Editing a nanobody against a ribonuclease P protein

The target is the protein component of ribonuclease P from Chloroflexota, part of the enzyme that trims precursor tRNA. The binder is a nanobody. All structures and outcomes here are computed rather than measured, so read every effect on binding as a prediction.

Target sequence: MQRRFRLQRASEFQRVRRRGTSHAHPLMVVVVAPNAEVSFRIGVTASRAVGTAVNRNRARRRLRAALHPLLPALRPGVDLVITARRPLLEAPWAEVCAALRVLLHRAGCLMTDNGQSGTPDRD

Starting nanobody: QLQLVESGGGLVQAGGSLRLSCTASGSAYFMGWFRQGPGKEREFVAVINVEVGFTYYVDSVKGRFTISRDNAKNTLYLQMNSLKSEDTAVYYCAALDLYDKDKQYWGKGTRVTVSS

Computed backbone of the complex, before any changes:
Amino acid sequence: MQRRFRLQRASEFQRVRRRGTSHAHPLMVVVVAPNAEVSFRIGVTASRAVGTAVNRNRARRRLRAALHPLLPALRPGVDLVITARRPLLEAPWAEVCAALRVLLHRAGCLMTDNGQSGTPDRD
Amino acid sequence: QLQLVESGGGLVQAGGSLRLSCTASGSAYFMGWFRQGPGKEREFVAVINVEVGFTYYVDSVKGRFTISRDNAKNTLYLQMNSLKSEDTAVYYCAALDLYDKDKQYWGKGTRVTVSS
Repeated sequence: MQRRFRLQRASEFQRVRRRGTSHAHPLMVVVVAPNAEVSFRIGVTASRAVGTAVNRNRARRRLRAALHPLLPALRPGVDLVITARRPLLEAPWAEVCAALRVLLHRAGCLMTDNGQSGTPDRD
Repeated sequence: QLQLVESGGGLVQAGGSLRLSCTASGSAYFMGWFRQGPGKEREFVAVINVEVGFTYYVDSVKGRFTISRDNAKNTLYLQMNSLKSEDTAVYYCAALDLYDKDKQYWGKGTRVTVSS
């Protein structure tokens, strides 16, 4: 499921970086660009400051794992590039997940529960 | 190949209501509605994630339009209430294939005209 939504070409990453709006956090950066489609795509990367190939792969794996439960809530019409920063390697798991959710919310990328389950009351 | 068949368009007075339907021949990840008004580019209206039911609406229709699905019939609905003249458009059903992210499907559209 996650692999079907990946950005794959270098030109796609460059388009998002050039045209998109950046949302920064000490652990990661999210860049969001519109697309004209009934889909979304996500590229997950690690900055070179993260270090060795082993550490960059671990950082990417942490980001993808944090992203996985959020995929059903992502709206179509956006392409994202999410870049791990060095502090992400050492960050508590809960902080990684919270940072990603906050950035995606700020970027306008999250859909809402329509309340169709019949729970309109919030008292 | 996924086919989308729309219905429910028509002429309605401002303040009135219509319900659009879109029946899909196969499985979709997203289903949604776009519209194209006279002389305008096609714009997003509403979408639902088919599996989990999360929705997203363009701001101009929030509170007036409701997207929903009948899973058994594989049918998408758009309930349009409190219609305004600016809602006049051809409404297109759209779907993302459940398995292939490169396969997007579009209906032929159904016309909605809101008279003042």

Residues are numbered sequentially along each chain, without an antibody numbering scheme. In the starting design, binder F30 rests against the target's V38, S39, F40, P76 and M111. Binder F54 bridges the target's helical P72 and A73 and its M111–D113 loop segment, while binder Y29, L96 and K101 gather around target F5. Hydrogen bonds run from binder N49, T55 and Q104 to the target's P72, T112 and E37–V38, respectively. Each mutant is built on the running best, initially this design, and compared with it.

1. K101→E reverses the charge of a lysine lying against target R4 and F5. If it goes ahead, the running best is predicted to remain the better binder. The glutamate keeps R4 but loses F5, which suggests that an opposite charge near the arginine does not make up for the lost contact.

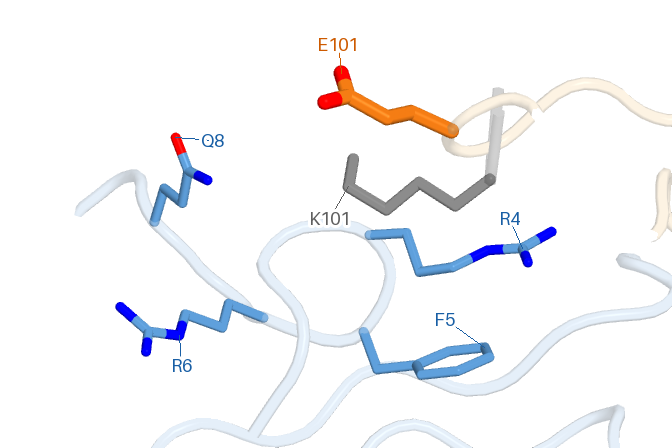
K101→E beside target R4 and F5, with the old side chain gray, the new one orange and target residues blue. Each close-up shows one of several predicted models, with close polar atoms joined by dashes; the text goes by what most predictions agree on, which may be fewer bonds.

2. V47→Y + F54→M changes a valine touching target P76 and the ring spanning target P72, A73 and M111–D113. The computed call is that binding is sharply down. Y47 still meets P76, but M54 loses P72, and binder F30 loses target M111. Crowding by the tyrosine, removal of the ring at 54, or both could be responsible.

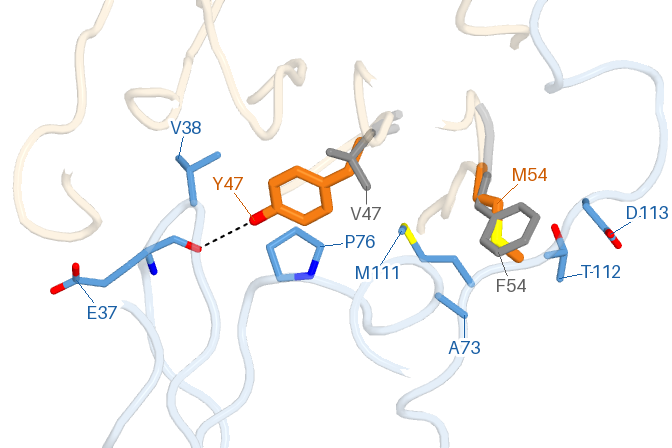
V47→Y + F54→M with target A73, P76 and M111–D113.

3. F30→N puts a small amide in place of the ring that meets target V38–F40, P76 and M111. With it present, the binder's hold is expected to loosen greatly. The mutant cannot be placed reliably on the target, probably because asparagine is too small and polar to cover this largely hydrophobic patch.

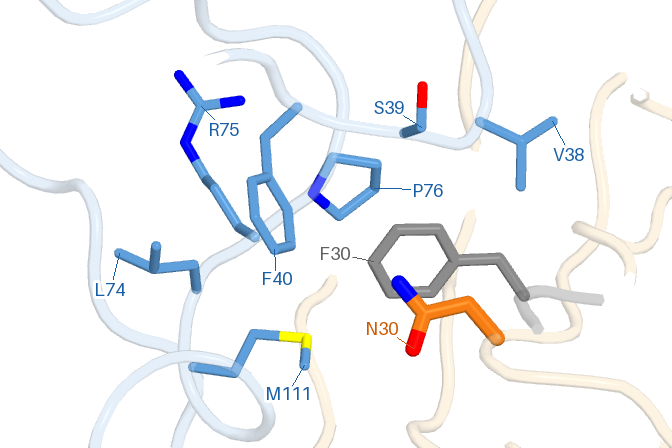
F30→N with target V38–F40, P76 and M111.

4. L96→Y + L98→G enlarges a leucine touching target F5 and S39 and strips the side chain from one with no steady partner. With both in place, the modelled binder plausibly binds far worse. Y96 trades F5 for target V38, and the G98 backbone hydrogen-bonds to target R4. Losing F5 or making the loop more flexible may outweigh that bond.

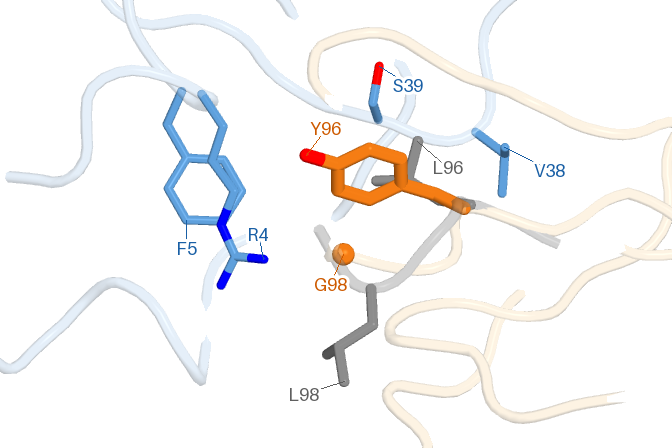
L96→Y + L98→G with target R4, F5, V38 and S39.

5. N49→Y replaces an asparagine that hydrogen-bonds to the backbone of target P72. If this edit is made, the running best is predicted to be much the better binder. No dependable arrangement of the complex emerges. A long aromatic side chain probably cannot reproduce the bond in the space a short amide occupies.

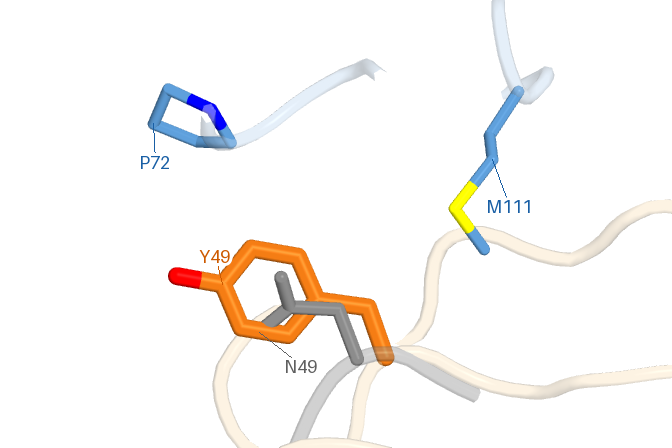
N49→Y with target P72 and M111.

6. T55→I + K101→Q changes a threonine that bonds through its backbone to target T112 and touches N114, along with the lysine against target R4 and F5. The prediction is that binding is up, and both edits are carried forward. I55 keeps the backbone-to-backbone bond with T112. Q101 retains both neighbors and adds a hydrogen bond to the F5 backbone, while binder Y29 gains target R4. The new bond is an appealing explanation, but neither edit is tested alone.

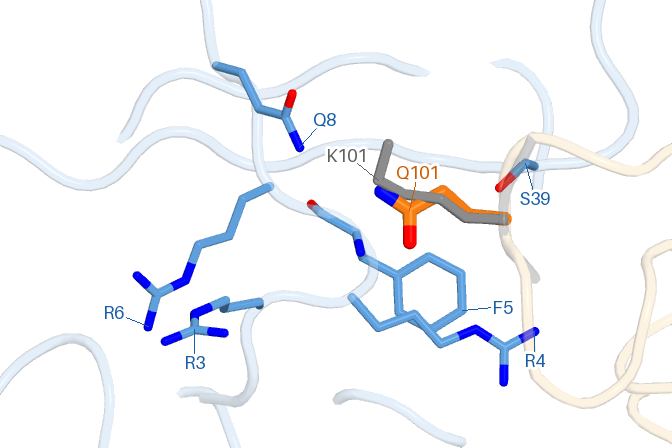
K101→Q with target R4, F5 and R6.

7. V52→L + F54→H alters two residues on target P72, the second of which also reaches target A73, M111 and D113. With both present, the hold is expected to loosen. L52 only grazes P72, H54 loses P72, A73 and D113, and binder N49 loses its bond to P72. The likely cost is a general retreat from this helix.

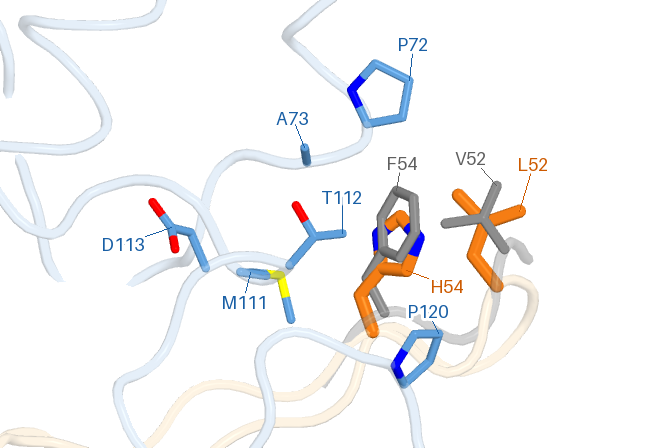
V52→L + F54→H with target P72, A73 and M111–D113.

8. F30→H offers a smaller, more polar ring to target V38–F40, P76 and M111. With it in place, the modelled binder plausibly binds much worse. Histidine keeps F40 and P76 and hydrogen-bonds to the V38 backbone, but gives up S39 and M111. A polar bond appears to be a poor exchange for broad nonpolar coverage.

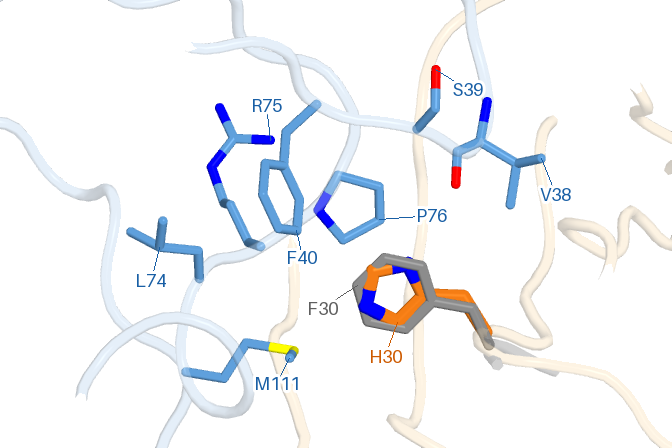
F30→H with target V38–F40, P76 and M111.

9. Y29→L removes an aromatic ring lying against target R4 and F5. If it goes ahead, the running best is predicted to stay far ahead. Leucine hardly reaches F5, and neighboring binder F30 loses target V38, S39 and M111. The tyrosine may therefore both cover F5 and help seat F30.

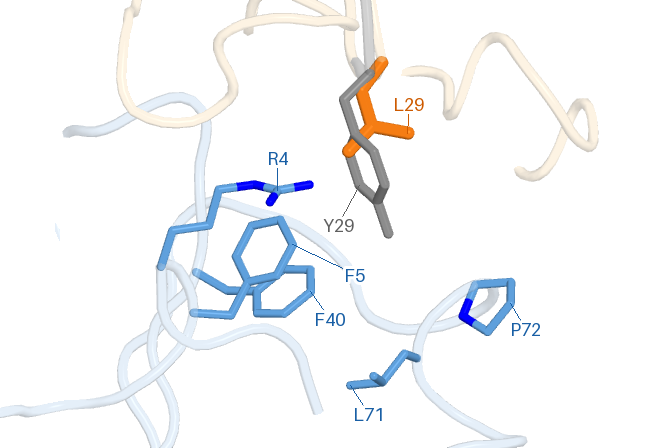
Y29→L with target R4, F5 and F40.

10. F54→Y adds a hydroxyl to the ring against target P72, A73, M111 and D113. The computed call is that binding is about flat, so F54 stays. Tyrosine preserves those contacts and adds target T112, while binder Y57 loses target G115. The shared six-membered ring seems to be what matters.

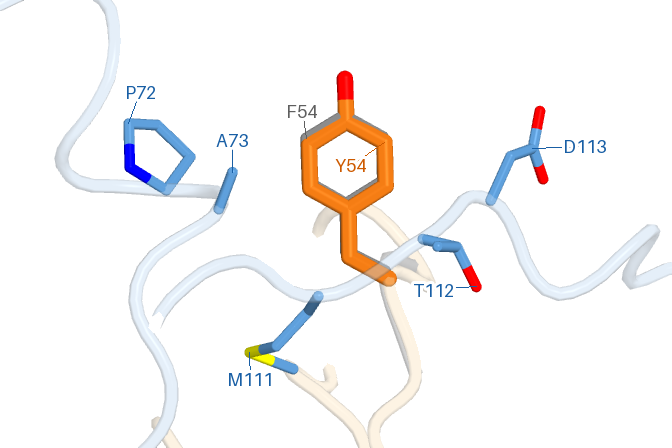
F54→Y with target P72, A73 and M111–D113.

11. F30→D introduces a short acid where the ring covers target V38–F40, P76 and M111. Provided it is present, the hold is expected to weaken drastically. The binder finds no convincing position, as might be expected when hydrophobic contact is removed and a charge is put in its place.

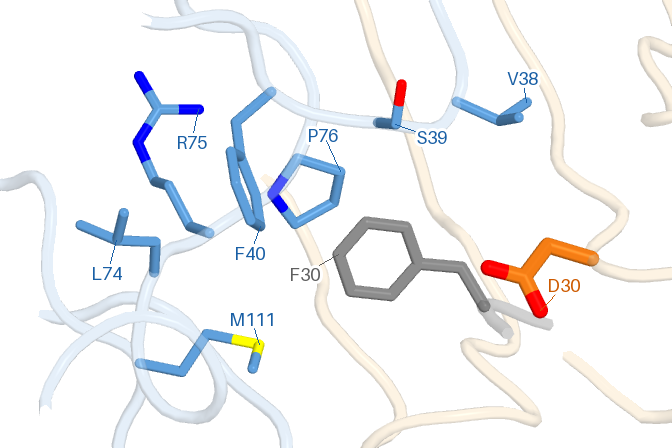
F30→D with target V38–F40, P76 and M111.

12. L96→I + Y99→H reshapes a leucine now touching target F5, V38 and S39 and replaces a tyrosine that brushes target R4. With the pair in place, predicted binding is far worse. The complex is too uncertain to read contacts from. Isoleucine branches nearer the backbone and may fit poorly, but the histidine could also be at fault.

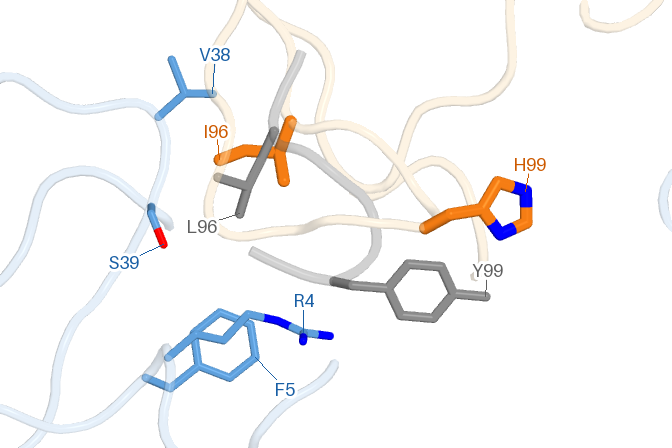
L96→I + Y99→H with target R4, F5, V38 and S39.

13. A94→R + Y99→F swaps an alanine against target V38 for a long, charged residue and takes the hydroxyl off the tyrosine near target R4. If both are made, the running best is predicted to win by a wide margin. The mutant has no reliable placement. Arginine crowding a space that held a methyl group is a reasonable suspect, though its effect is not isolated.

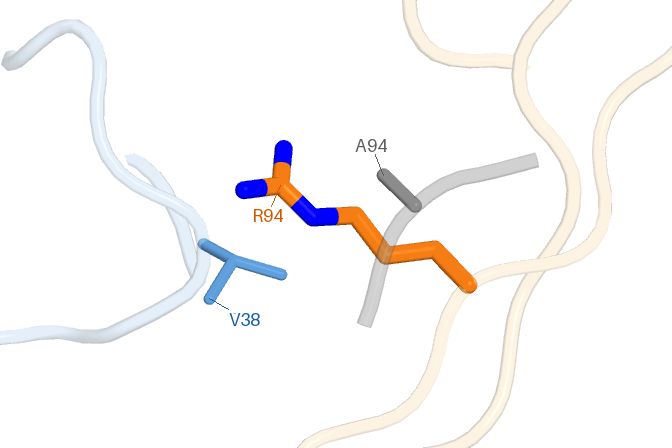
A94→R with target V38.

14. V47→A trims the valine touching target P76. The prediction is that binding is up, and the edit joins T55→I and K101→Q in the running best. Alanine still touches P76. Nearby, binder F44 gains target R75, binder F34 gains target E37, and binder R42 bonds to the backbone of target A36, although binder Y29 loses target R4. Less bulk may let this face of the nanobody settle closer.

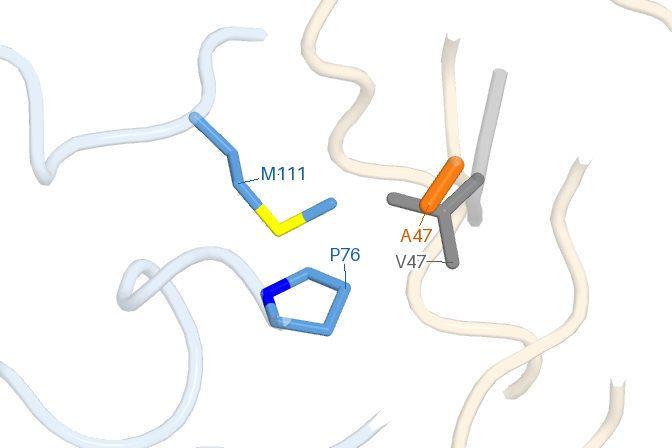
V47→A with target P76 and M111.

15. F30→L keeps a hydrophobic side chain against target V38–F40, P76 and M111, but without the ring. With it present, the hold is expected to loosen greatly. Leucine retains only P76 and M111. Hydrophobicity alone is apparently insufficient when the side chain cannot also reach V38–F40.

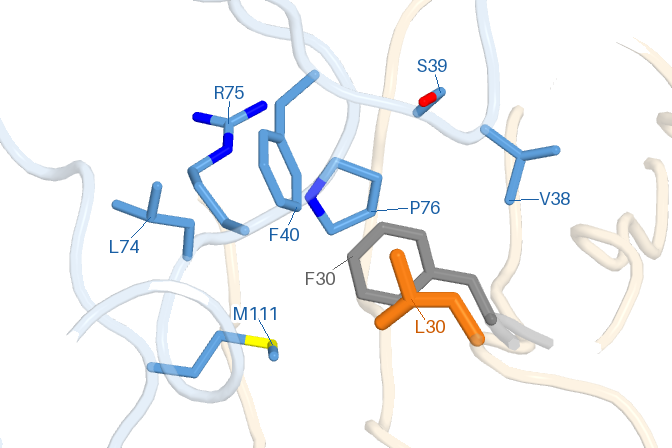
F30→L with target V38–F40, P76 and M111.

16. F54→K + Y99→Q replaces the ring on target P72, A73 and M111–D113 and the tyrosine skimming target R4. With both in place, the modelled binder plausibly binds worse. K54 forms a salt bridge with D113 but loses P72, while Q99 remains marginal. Methionine and histidine at 54 also lose P72, hinting that this contact matters, though each comes with a second edit.

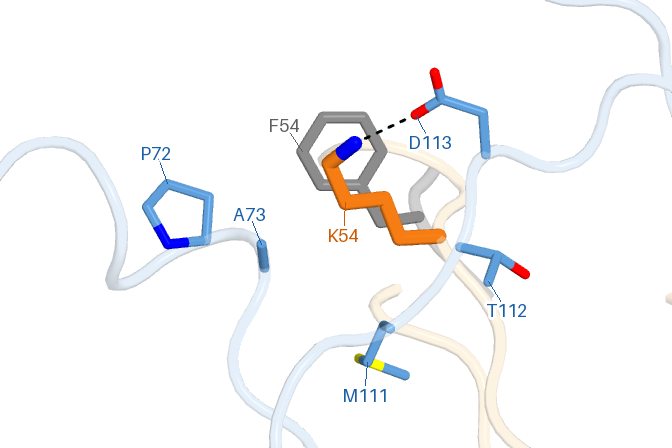
F54→K with target P72, A73 and M111–D113.

17. Y56→F removes the hydroxyl from a tyrosine that now touches target R75, G108, L110 and M111 and bonds to the G108 backbone. If it goes ahead, the running best is predicted to be roughly matched, so Y56 stays. Phenylalanine loses the bond and L110 but keeps the rest, suggesting that the hydroxyl adds little.

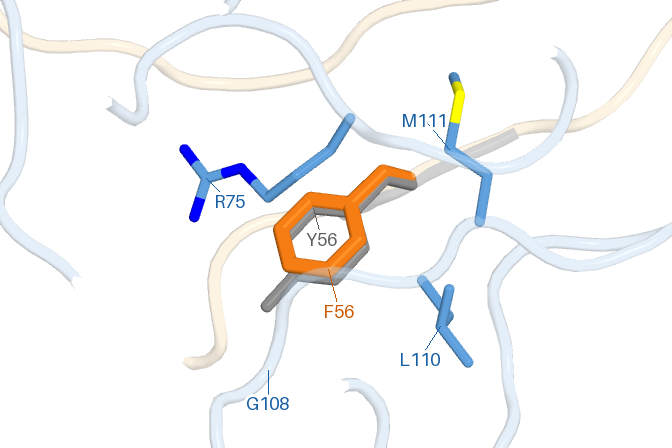
Y56→F with target R75, G108, L110 and M111.

18. F30→W + L96→W enlarges both the ring on target V38–F40, P76 and M111 and the leucine on target V38 and S39. The computed call is that binding is steeply down. No trustworthy pose results. Two tryptophans aimed at the same target loop may overfill the space, though either alone might be enough.

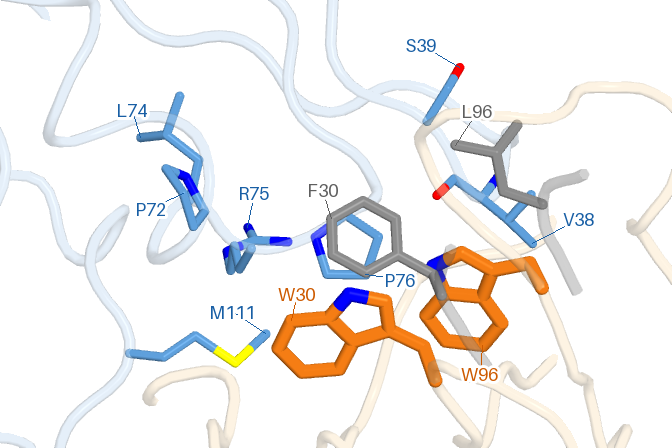
F30→W + L96→W with target V38, S39, P76 and M111.

19. A95→M + L98→E changes an alanine that scarcely meets target V38 and a leucine whose backbone now bonds to target R4. Provided both are present, the hold is expected to stay about the same, and neither is kept. M95 remains peripheral and E98 keeps the bond, consistent with neither side chain doing much at the interface.

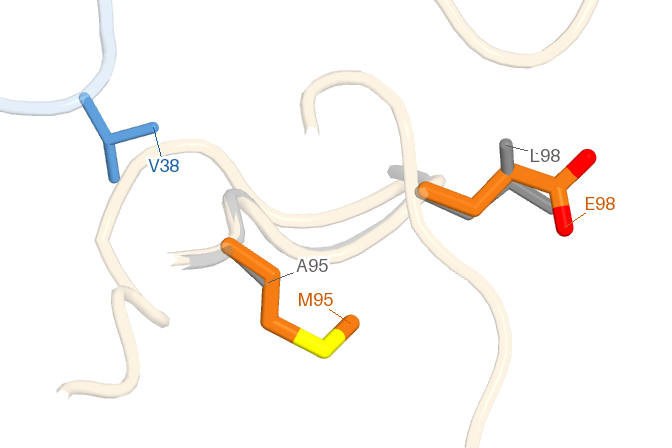
A95→M + L98→E with target V38.

The best design overall carries V47→A + T55→I + K101→Q and is predicted to bind far better than the start, with a confidently modelled interface.

Final nanobody: QLQLVESGGGLVQAGGSLRLSCTASGSAYFMGWFRQGPGKEREFVAAINVEVGFIYYVDSVKGRFTISRDNAKNTLYLQMNSLKSEDTAVYYCAALDLYDQDKQYWGKGTRVTVSS

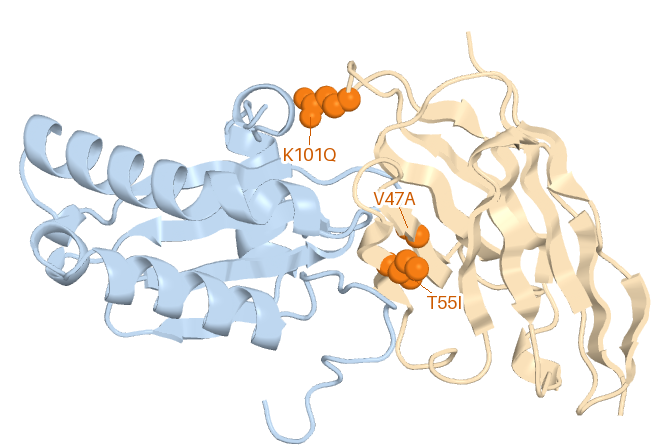
The whole final complex, with the target pale blue, the binder pale orange and side chains that differ from the start as orange spheres.

So what does this target want? Above all, the predictions favor phenylalanine at binder position 30, spanning target V38–F40, P76 and M111. Polar, charged and smaller aliphatic replacements all fare far worse. They also favor binder Y29 against target F5, a short amide at binder 49 for the target's P72 backbone, and phenylalanine or tyrosine at binder 54 and 56, along the target's P72–R75 stretch and M111.

Around that core, the predictions favor a small alanine at binder 47 facing target P76, and the pairing of binder I55 with Q101, whose neutral amide reaches the target's R4–F5 backbone. Binder A94 and L96 are safest left alone, although the evidence comes only from paired edits, while positions 95 and 98 show some tolerance. The main thing to avoid is giving up well-fitted nonpolar contact for a polar one: a new hydrogen bond at binder 30 or a salt bridge at binder 54 does not rescue predicted binding once the phenyl ring is gone.